The target was Cx9C motif-containing protein 4 from Sauria.

Target sequence: MSFSLNMSQKDPCQKQACEIQKCLQANNYMESKCEAVLREMRKCCARYPEGRSICCSGFEKEEREKRKAASEGIPPPPQ

Starting antibody Fv: VH: QVQLVQSGAEVKKPGASVKVSCKAFGYSFSFRDMHWVRQAPGQGLEWVGWILPMLNLINYAQKFQGRVTMTRDTSISTAYMELSRLRSDDTAVYYCARRGSGETPRVIWGQGTMVTVSS VL: DIQMTQSPSSVSASVGDRVTIACRASESISIQFNWYQQRPGKAPQLLIYAASKLQSGVPSRFSGSGSGTDFTLTINSLQPEDFATYYCQQEHDNTVTFGGGTKLEIK

All structures and effects on binding were computed rather than measured, and they may be mistaken.

## Variant 1

The starting design, the first reference, received H:N59L + L:N94D (H: and L: mark the antibody's heavy and light chains, target residues have no prefix, and each chain is numbered sequentially). H:Asn59 in CDR-H2 had no stable partner, while L:Asn94 in CDR-L3 lay against Phe3 and hydrogen-bonded to Gln21.

The pair was predicted to impair binding. L:Asp94 met Met1 instead, and H:Leu59 stayed unengaged. The pose shifted, giving the CDR-H1 backbone hydrogen bonds to Glu62 but breaking the backbone bond between H:Met54 and Phe59. Either the new charge or the leucine may have caused the shift.

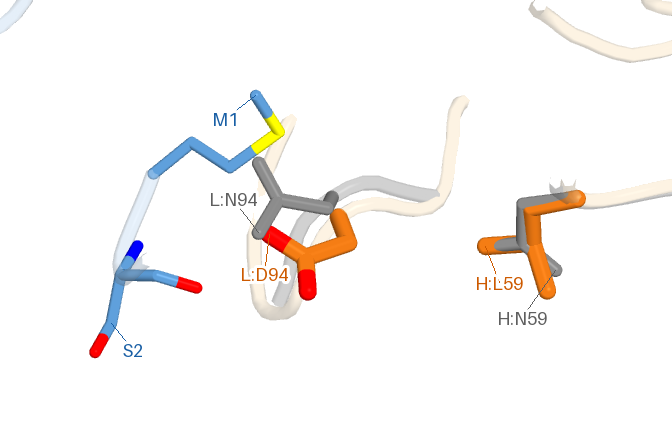
H:N59L + L:N94D near Met1 and Ser2, with the old binder laid onto the new pose, old side chains gray, new ones orange and target residues blue. Only one of the repeated predictions is pictured each time, with dashes for its possible hydrogen bonds; the text follows the consensus of the predictions, so the two can differ.

## Variant 2

H:S30Y + H:S101K replaced a CDR-H1 serine that hydrogen-bonded to Glu62 and a CDR-H3 serine that rested on Tyr29.

The predicted effect was negative. The antibody could not be placed reliably, so its new contacts were unknown. One or both sites may have lacked room for a much larger side chain.

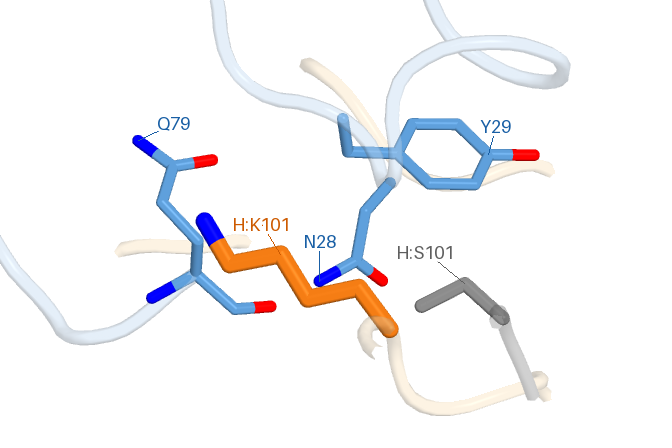
H:S101K near Asn28, Tyr29 and Gln79, with the variant overlaid on the reference pose.

## Variant 3

H:L55F + H:N56L altered adjacent CDR-H2 residues. H:Leu55 sat in a hydrophobic patch formed by the helical residues Ala17, Ile20 and Phe59, and H:Asn56 touched Ile54.

Predicted binding was essentially unchanged, and the reference was retained. H:Phe55 additionally reached Met41 and Cys55, while H:Leu56 turned to Met7. Loss of the backbone bond between H:Met54 and Phe59 may have offset the broader packing.

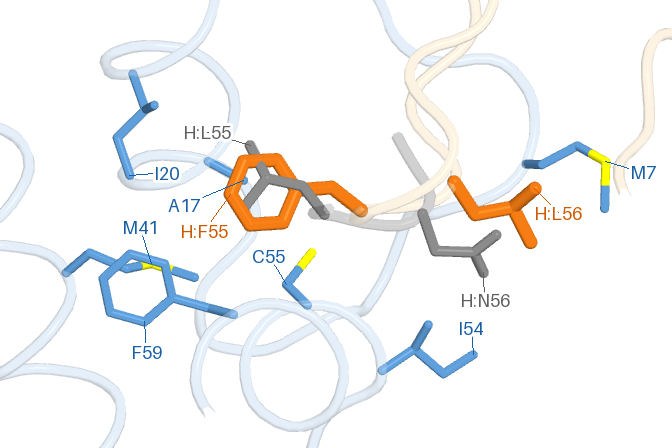
H:L55F + H:N56L among Met7, Ala17, Ile20, Met41, Ile54, Cys55 and Phe59.

## Variant 4

The single swap H:S28I changed a CDR-H1 serine whose backbone hydrogen-bonded to that of Pro78, in the target's proline-rich tail.

This variant was predicted to bind far more weakly, and no dependable pose emerged. Although the original bond used only main-chain atoms, a bulky, branched side chain could have hindered the close approach it required.

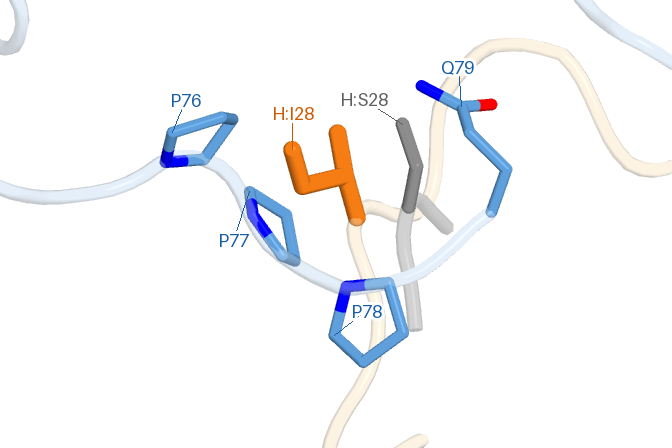
H:S28I beside Pro76, Pro77, Pro78 and Gln79, with the variant overlaid on the reference pose.

## Variant 5

H:S30N + L:N94V exchanged the serine bonded to Glu62 and the asparagine that contacted Phe3 and Gln21.

The computed effect was neutral, and neither swap was adopted. H:Asn30 only grazed Glu62, and L:Val94 lay against Met1. New contacts of H:Met54 with Lys61 and H:Pro105 with Asn28 may have compensated. Neither original hydrogen bond appeared indispensable.

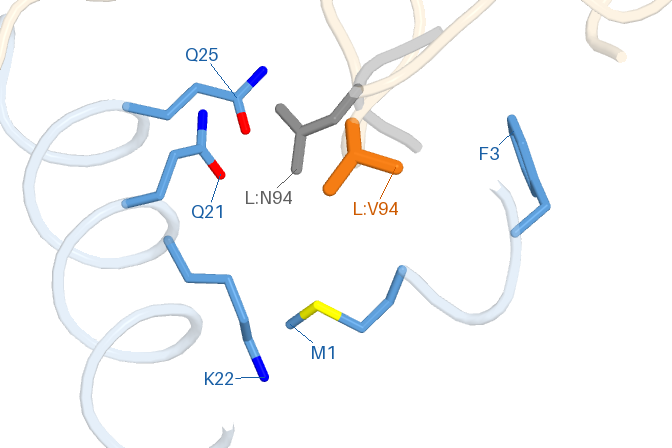
L:N94V with Met1, Phe3, Gln21, Lys22 and Gln25.

## Variant 6

In H:M54L + H:S101A, the outgoing CDR-H2 methionine had lain against Phe59 and Glu62 and shared a backbone hydrogen bond with Phe59. The serine had touched Tyr29.

These swaps were predicted to improve binding, and the variant became the reference. H:Leu54 preserved the methionine's contacts, while H:Ala101 touched Gln79 as well as Tyr29. Leucine's lower flexibility or alanine's nonpolar methyl group may have helped, but their contributions were not separated.

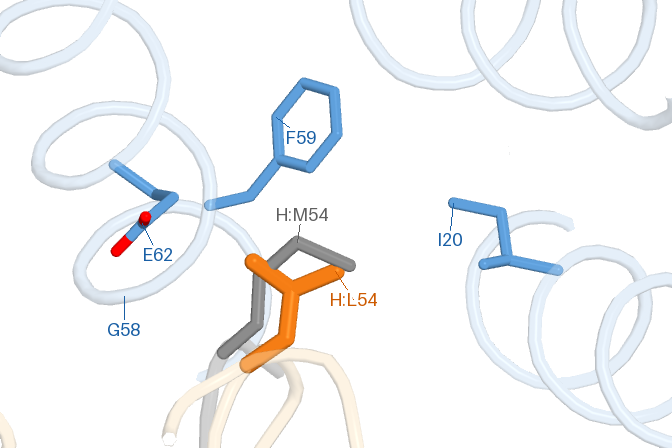
H:M54L beside Ile20, Gly58, Phe59 and Glu62.

## Variant 7

H:L55I + H:R99Y changed the leucine on Ala17, Ile20 and Phe59, together with a CDR-H3 arginine that just brushed Asn28.

The combination was computed to be unfavorable. H:Ile55 kept the same partners, H:Tyr99 made only marginal contact with Tyr29, and H:Arg32 lost a hydrogen bond it had made to the Gln79 backbone in the reference. That indirect loss may have mattered, though it could not be traced to either swap.

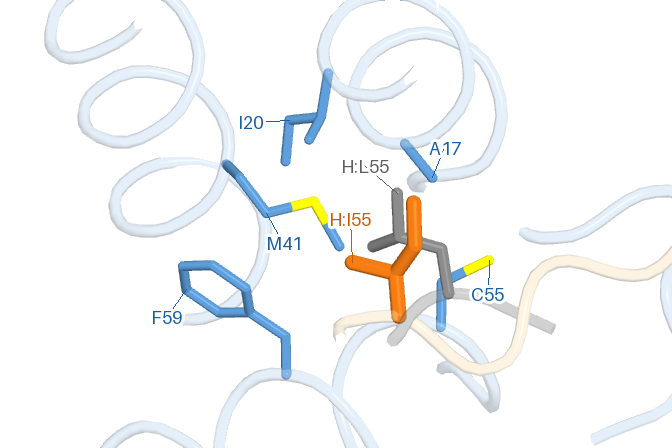
H:L55I among Ala17, Ile20, Met41, Cys55 and Phe59.

## Variant 8

H:S30H + H:W50H put histidines in place of the serine bonded to Glu62 and a CDR-H2 tryptophan lying against Gln21.

The predicted effect was strongly negative. The pose was too uncertain to assign contacts. Crowding near Glu62 and loss of the broad tryptophan ring were both plausible causes.

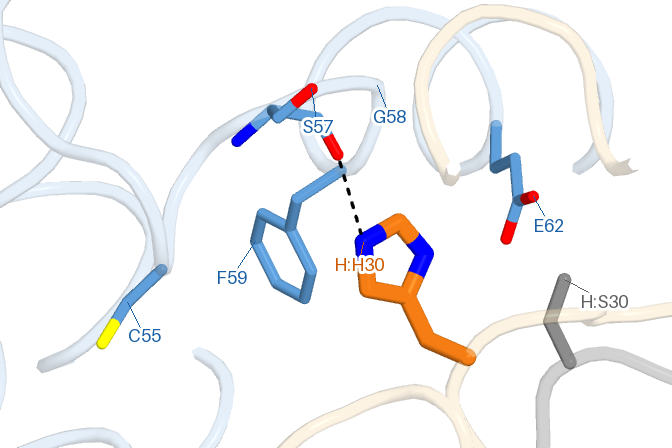
H:S30H near Cys55, Ser57, Gly58, Phe59 and Glu62.

## Variant 9

H:L54S introduced a small polar residue where leucine had contacted Phe59 and Glu62 and bonded to the Phe59 backbone.

The variant was predicted to bind about as tightly as the reference, which kept its leucine. H:Ser54 retained the backbone bond and the Glu62 contact. It no longer covered Phe59, but H:Phe31 now touched that residue. CDR-H1 also lost its bonds to Pro78 and Gln79 while gaining contact with Pro77. The result suggested that H:54 contributed more through its backbone than through side-chain bulk.

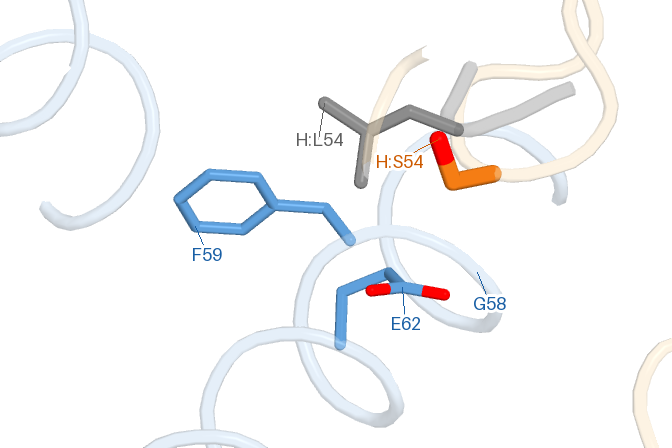
H:L54S beside Gly58, Phe59 and Glu62.

## Variant 10

H:S28L placed leucine at the serine whose main chain paired with Pro78.

The swap was predicted to impair binding severely, and the complex had no trustworthy arrangement. Leucine lacks isoleucine's branch next to the backbone, so size or hydrophobicity seemed a likelier problem here than that branching.

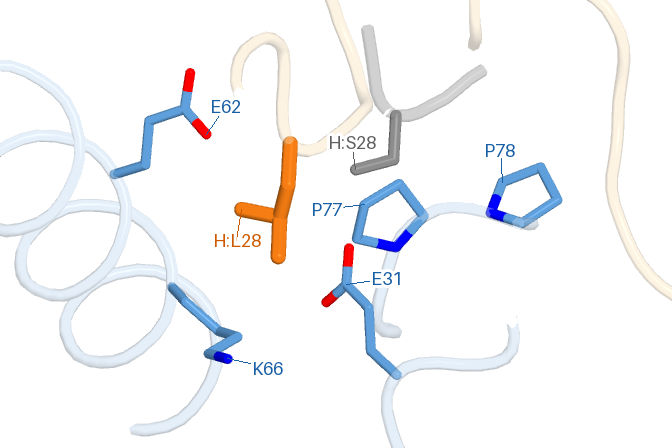
H:S28L with Glu31, Glu62, Lys66, Pro77 and Pro78.

## Variant 11

H:S28Y + H:D33L changed the same serine and a CDR-H1 aspartate, which rested on Tyr29 and hydrogen-bonded to it and to Gln21.

This pair was computed to be highly unfavorable. H:Tyr28 lay against Lys66 and Pro77 without the Pro78 bond, and H:Leu33 kept only nonpolar contact with Tyr29. H:Arg32 disengaged from Tyr29 and Gln79, as did H:Leu55 from Phe59. Bulk at H:28 probably contributed again, and removing the aspartate's hydrogen bonds may have added to the cost.

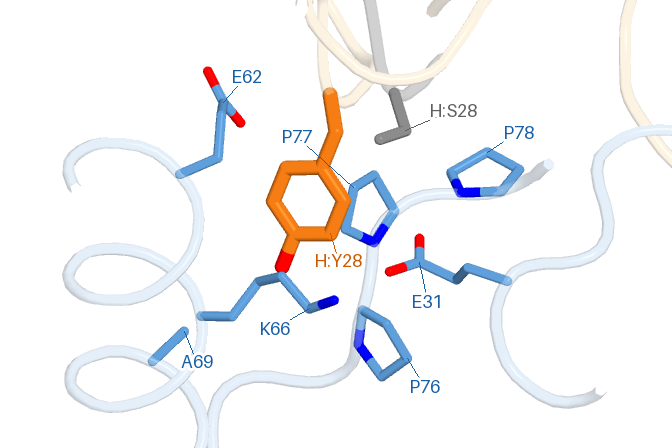
H:S28Y near Lys66, Ala69, Pro76, Pro77 and Pro78.

## Variant 12

H:D33Q + H:W50H replaced the aspartate bonded to Gln21 and Tyr29 and the tryptophan that covered Gln21.

Much weaker binding was predicted. H:Gln33 still touched and bonded to Tyr29 but lost Gln21, and H:His50 found no lasting partner. Both swaps thus withdrew contact from the same helical glutamine, which may explain the size of the effect.

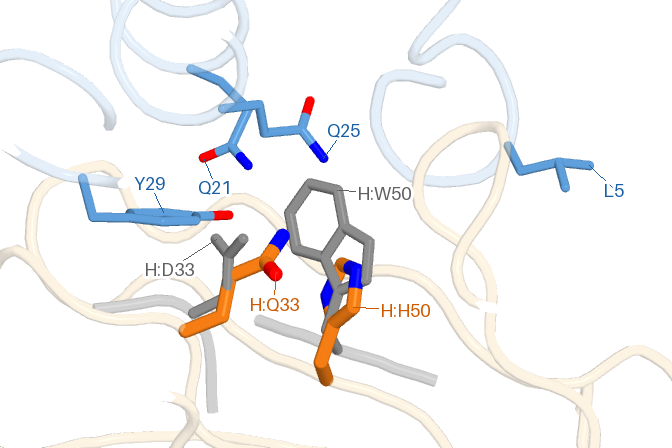
H:D33Q + H:W50H with Leu5, Gln21, Gln25 and Tyr29.

## Variant 13

H:W50T changed only the tryptophan lying against Gln21.

The predicted effect was negative. H:Thr50 made no persistent contact, and CDR-H1 lost its bonds to Pro78 and Gln79, along with the packing of H:Asp33 against Tyr29. The large indole ring probably spanned a gap that threonine could not, and it may also have supported the neighboring loop.

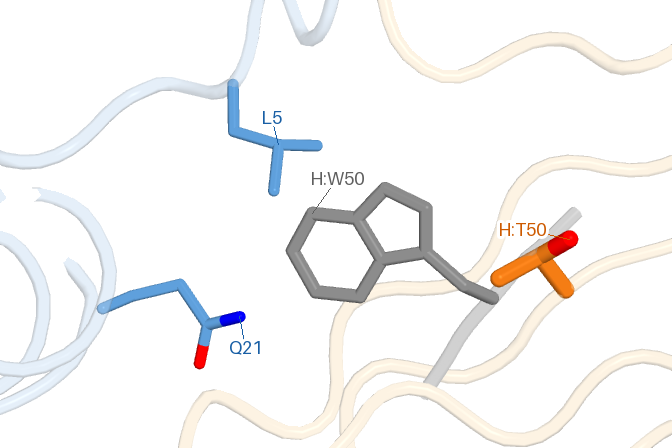
H:W50T near Leu5 and Gln21.

## Variant 14

H:F31Y + H:G102E added a hydroxyl to the CDR-H1 phenylalanine lying among Glu31, Glu62 and Lys66. It also replaced a CDR-H3 glycine that shared a backbone hydrogen bond with Asn28.

The variant was predicted to bind more tightly and was carried forward as the reference. H:Tyr31 kept the ring's contacts, reached Leu24 and hydrogen-bonded to Lys66. H:Glu102 only skimmed Asn28, and H:Asp33 lost its bond to Gln21. A polar tip on the ring plausibly suited these charged surroundings, although neither swap was tested alone.

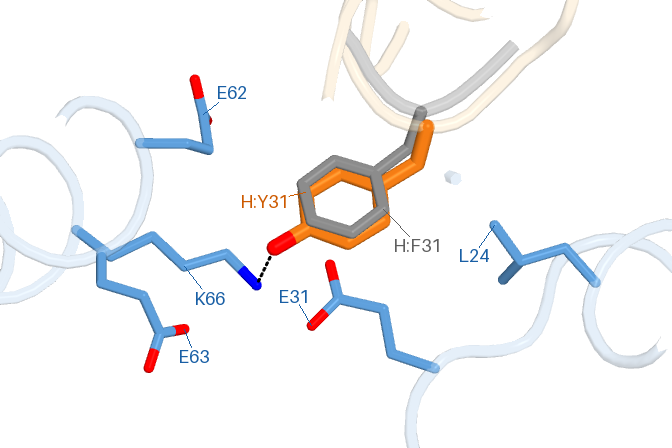
H:F31Y among Leu24, Glu31, Glu62, Glu63 and Lys66.

## Variant 15

H:Y31E substituted glutamate for the tyrosine that touched Leu24, Glu31 and Glu62 and bonded to Lys66.

It was computed to be very unfavorable. The pose moved, leaving H:Glu31 against Tyr29 alone. H:Ser28 and H:Ser30 lost their bonds to Pro78 and Glu62, though H:Asp33 regained Gln21. Loss of the ring and repulsion from the target's glutamates likely outweighed any attraction to Lys66.

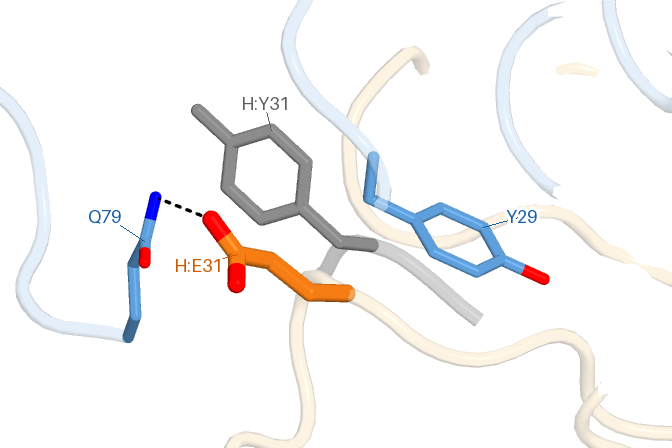
H:Y31E near Tyr29 and Gln79, with the old binder laid onto the new pose.

## Variant 16

H:L55V shortened the CDR-H2 side chain resting on Ala17, Ile20 and Phe59.

The swap was predicted to improve binding and entered the reference. H:Val55 held Ala17 and Phe59 but gave up Ile20. Nearby, H:Leu52 gained contact with Leu24, and H:Ile58 left Asn6. The shorter residue may have let the loop settle differently against the helix. Size alone was not an explanation, since the variant carrying phenylalanine here had been neutral.

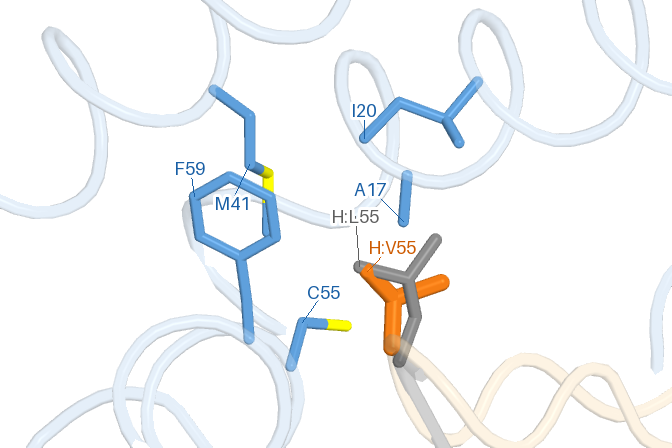
H:L55V among Ala17, Ile20, Met41, Cys55 and Phe59.

## What the predictions favored

The best design was variant 16, which carried H:F31Y + H:M54L + H:L55V + H:S101A + H:G102E. It was predicted to bind far more tightly than the start, and its interface was modelled with confidence.

Final sequence: VH: QVQLVQSGAEVKKPGASVKVSCKAFGYSFSYRDMHWVRQAPGQGLEWVGWILPLVNLINYAQKFQGRVTMTRDTSISTAYMELSRLRSDDTAVYYCARRGAEETPRVIWGQGTMVTVSS VL: DIQMTQSPSSVSASVGDRVTIACRASESISIQFNWYQQRPGKAPQLLIYAASKLQSGVPSRFSGSGSGTDFTLTINSLQPEDFATYYCQQEHDNTVTFGGGTKLEIK

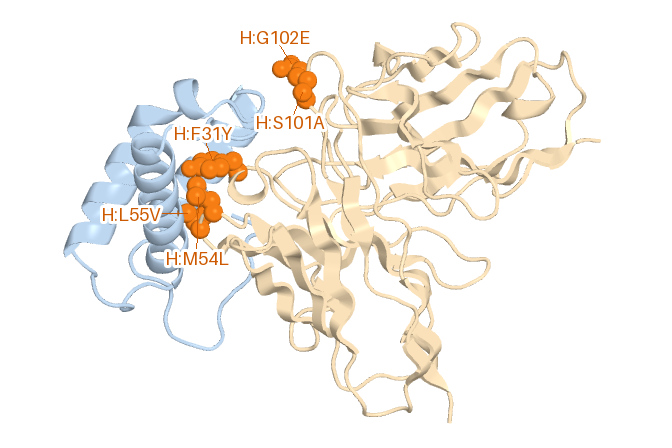
The whole final complex, with the target pale blue, the binder pale orange and side chains that differ from the start as orange spheres.

CDR-H1 and CDR-H2 carried most of the modelled interface. In CDR-H1, the predictions favored a small residue at H:28 beside Pro78 and an aromatic ring at H:31, where the final tyrosine touched Leu24 and hydrogen-bonded to Glu31 and Lys66. Serine suited H:30 next to Glu62, with asparagine tolerated, while H:Arg32 and H:Asp33 held Tyr29.

In CDR-H2, they favored tryptophan at H:50 against Phe3 and Gln21, a backbone bond from H:54 to Phe59, and a compact hydrophobic valine at H:55 on Ala17 and Phe59. H:Leu52 and H:Leu57 also lined the helix around Gln21 but were never varied. H:Tyr31, H:Leu54, H:Ala101 and H:Glu102 arrived in pairs, so their individual benefits remained uncertain.

The clearest changes to avoid were bulky hydrophobic residues at H:28, glutamate at H:31 and smaller residues at H:50. Rings at H:30 and replacements of H:Asp33 were also disfavored, though only in paired swaps. Reaching more of the target's hydrophobic surface did not necessarily improve predicted binding.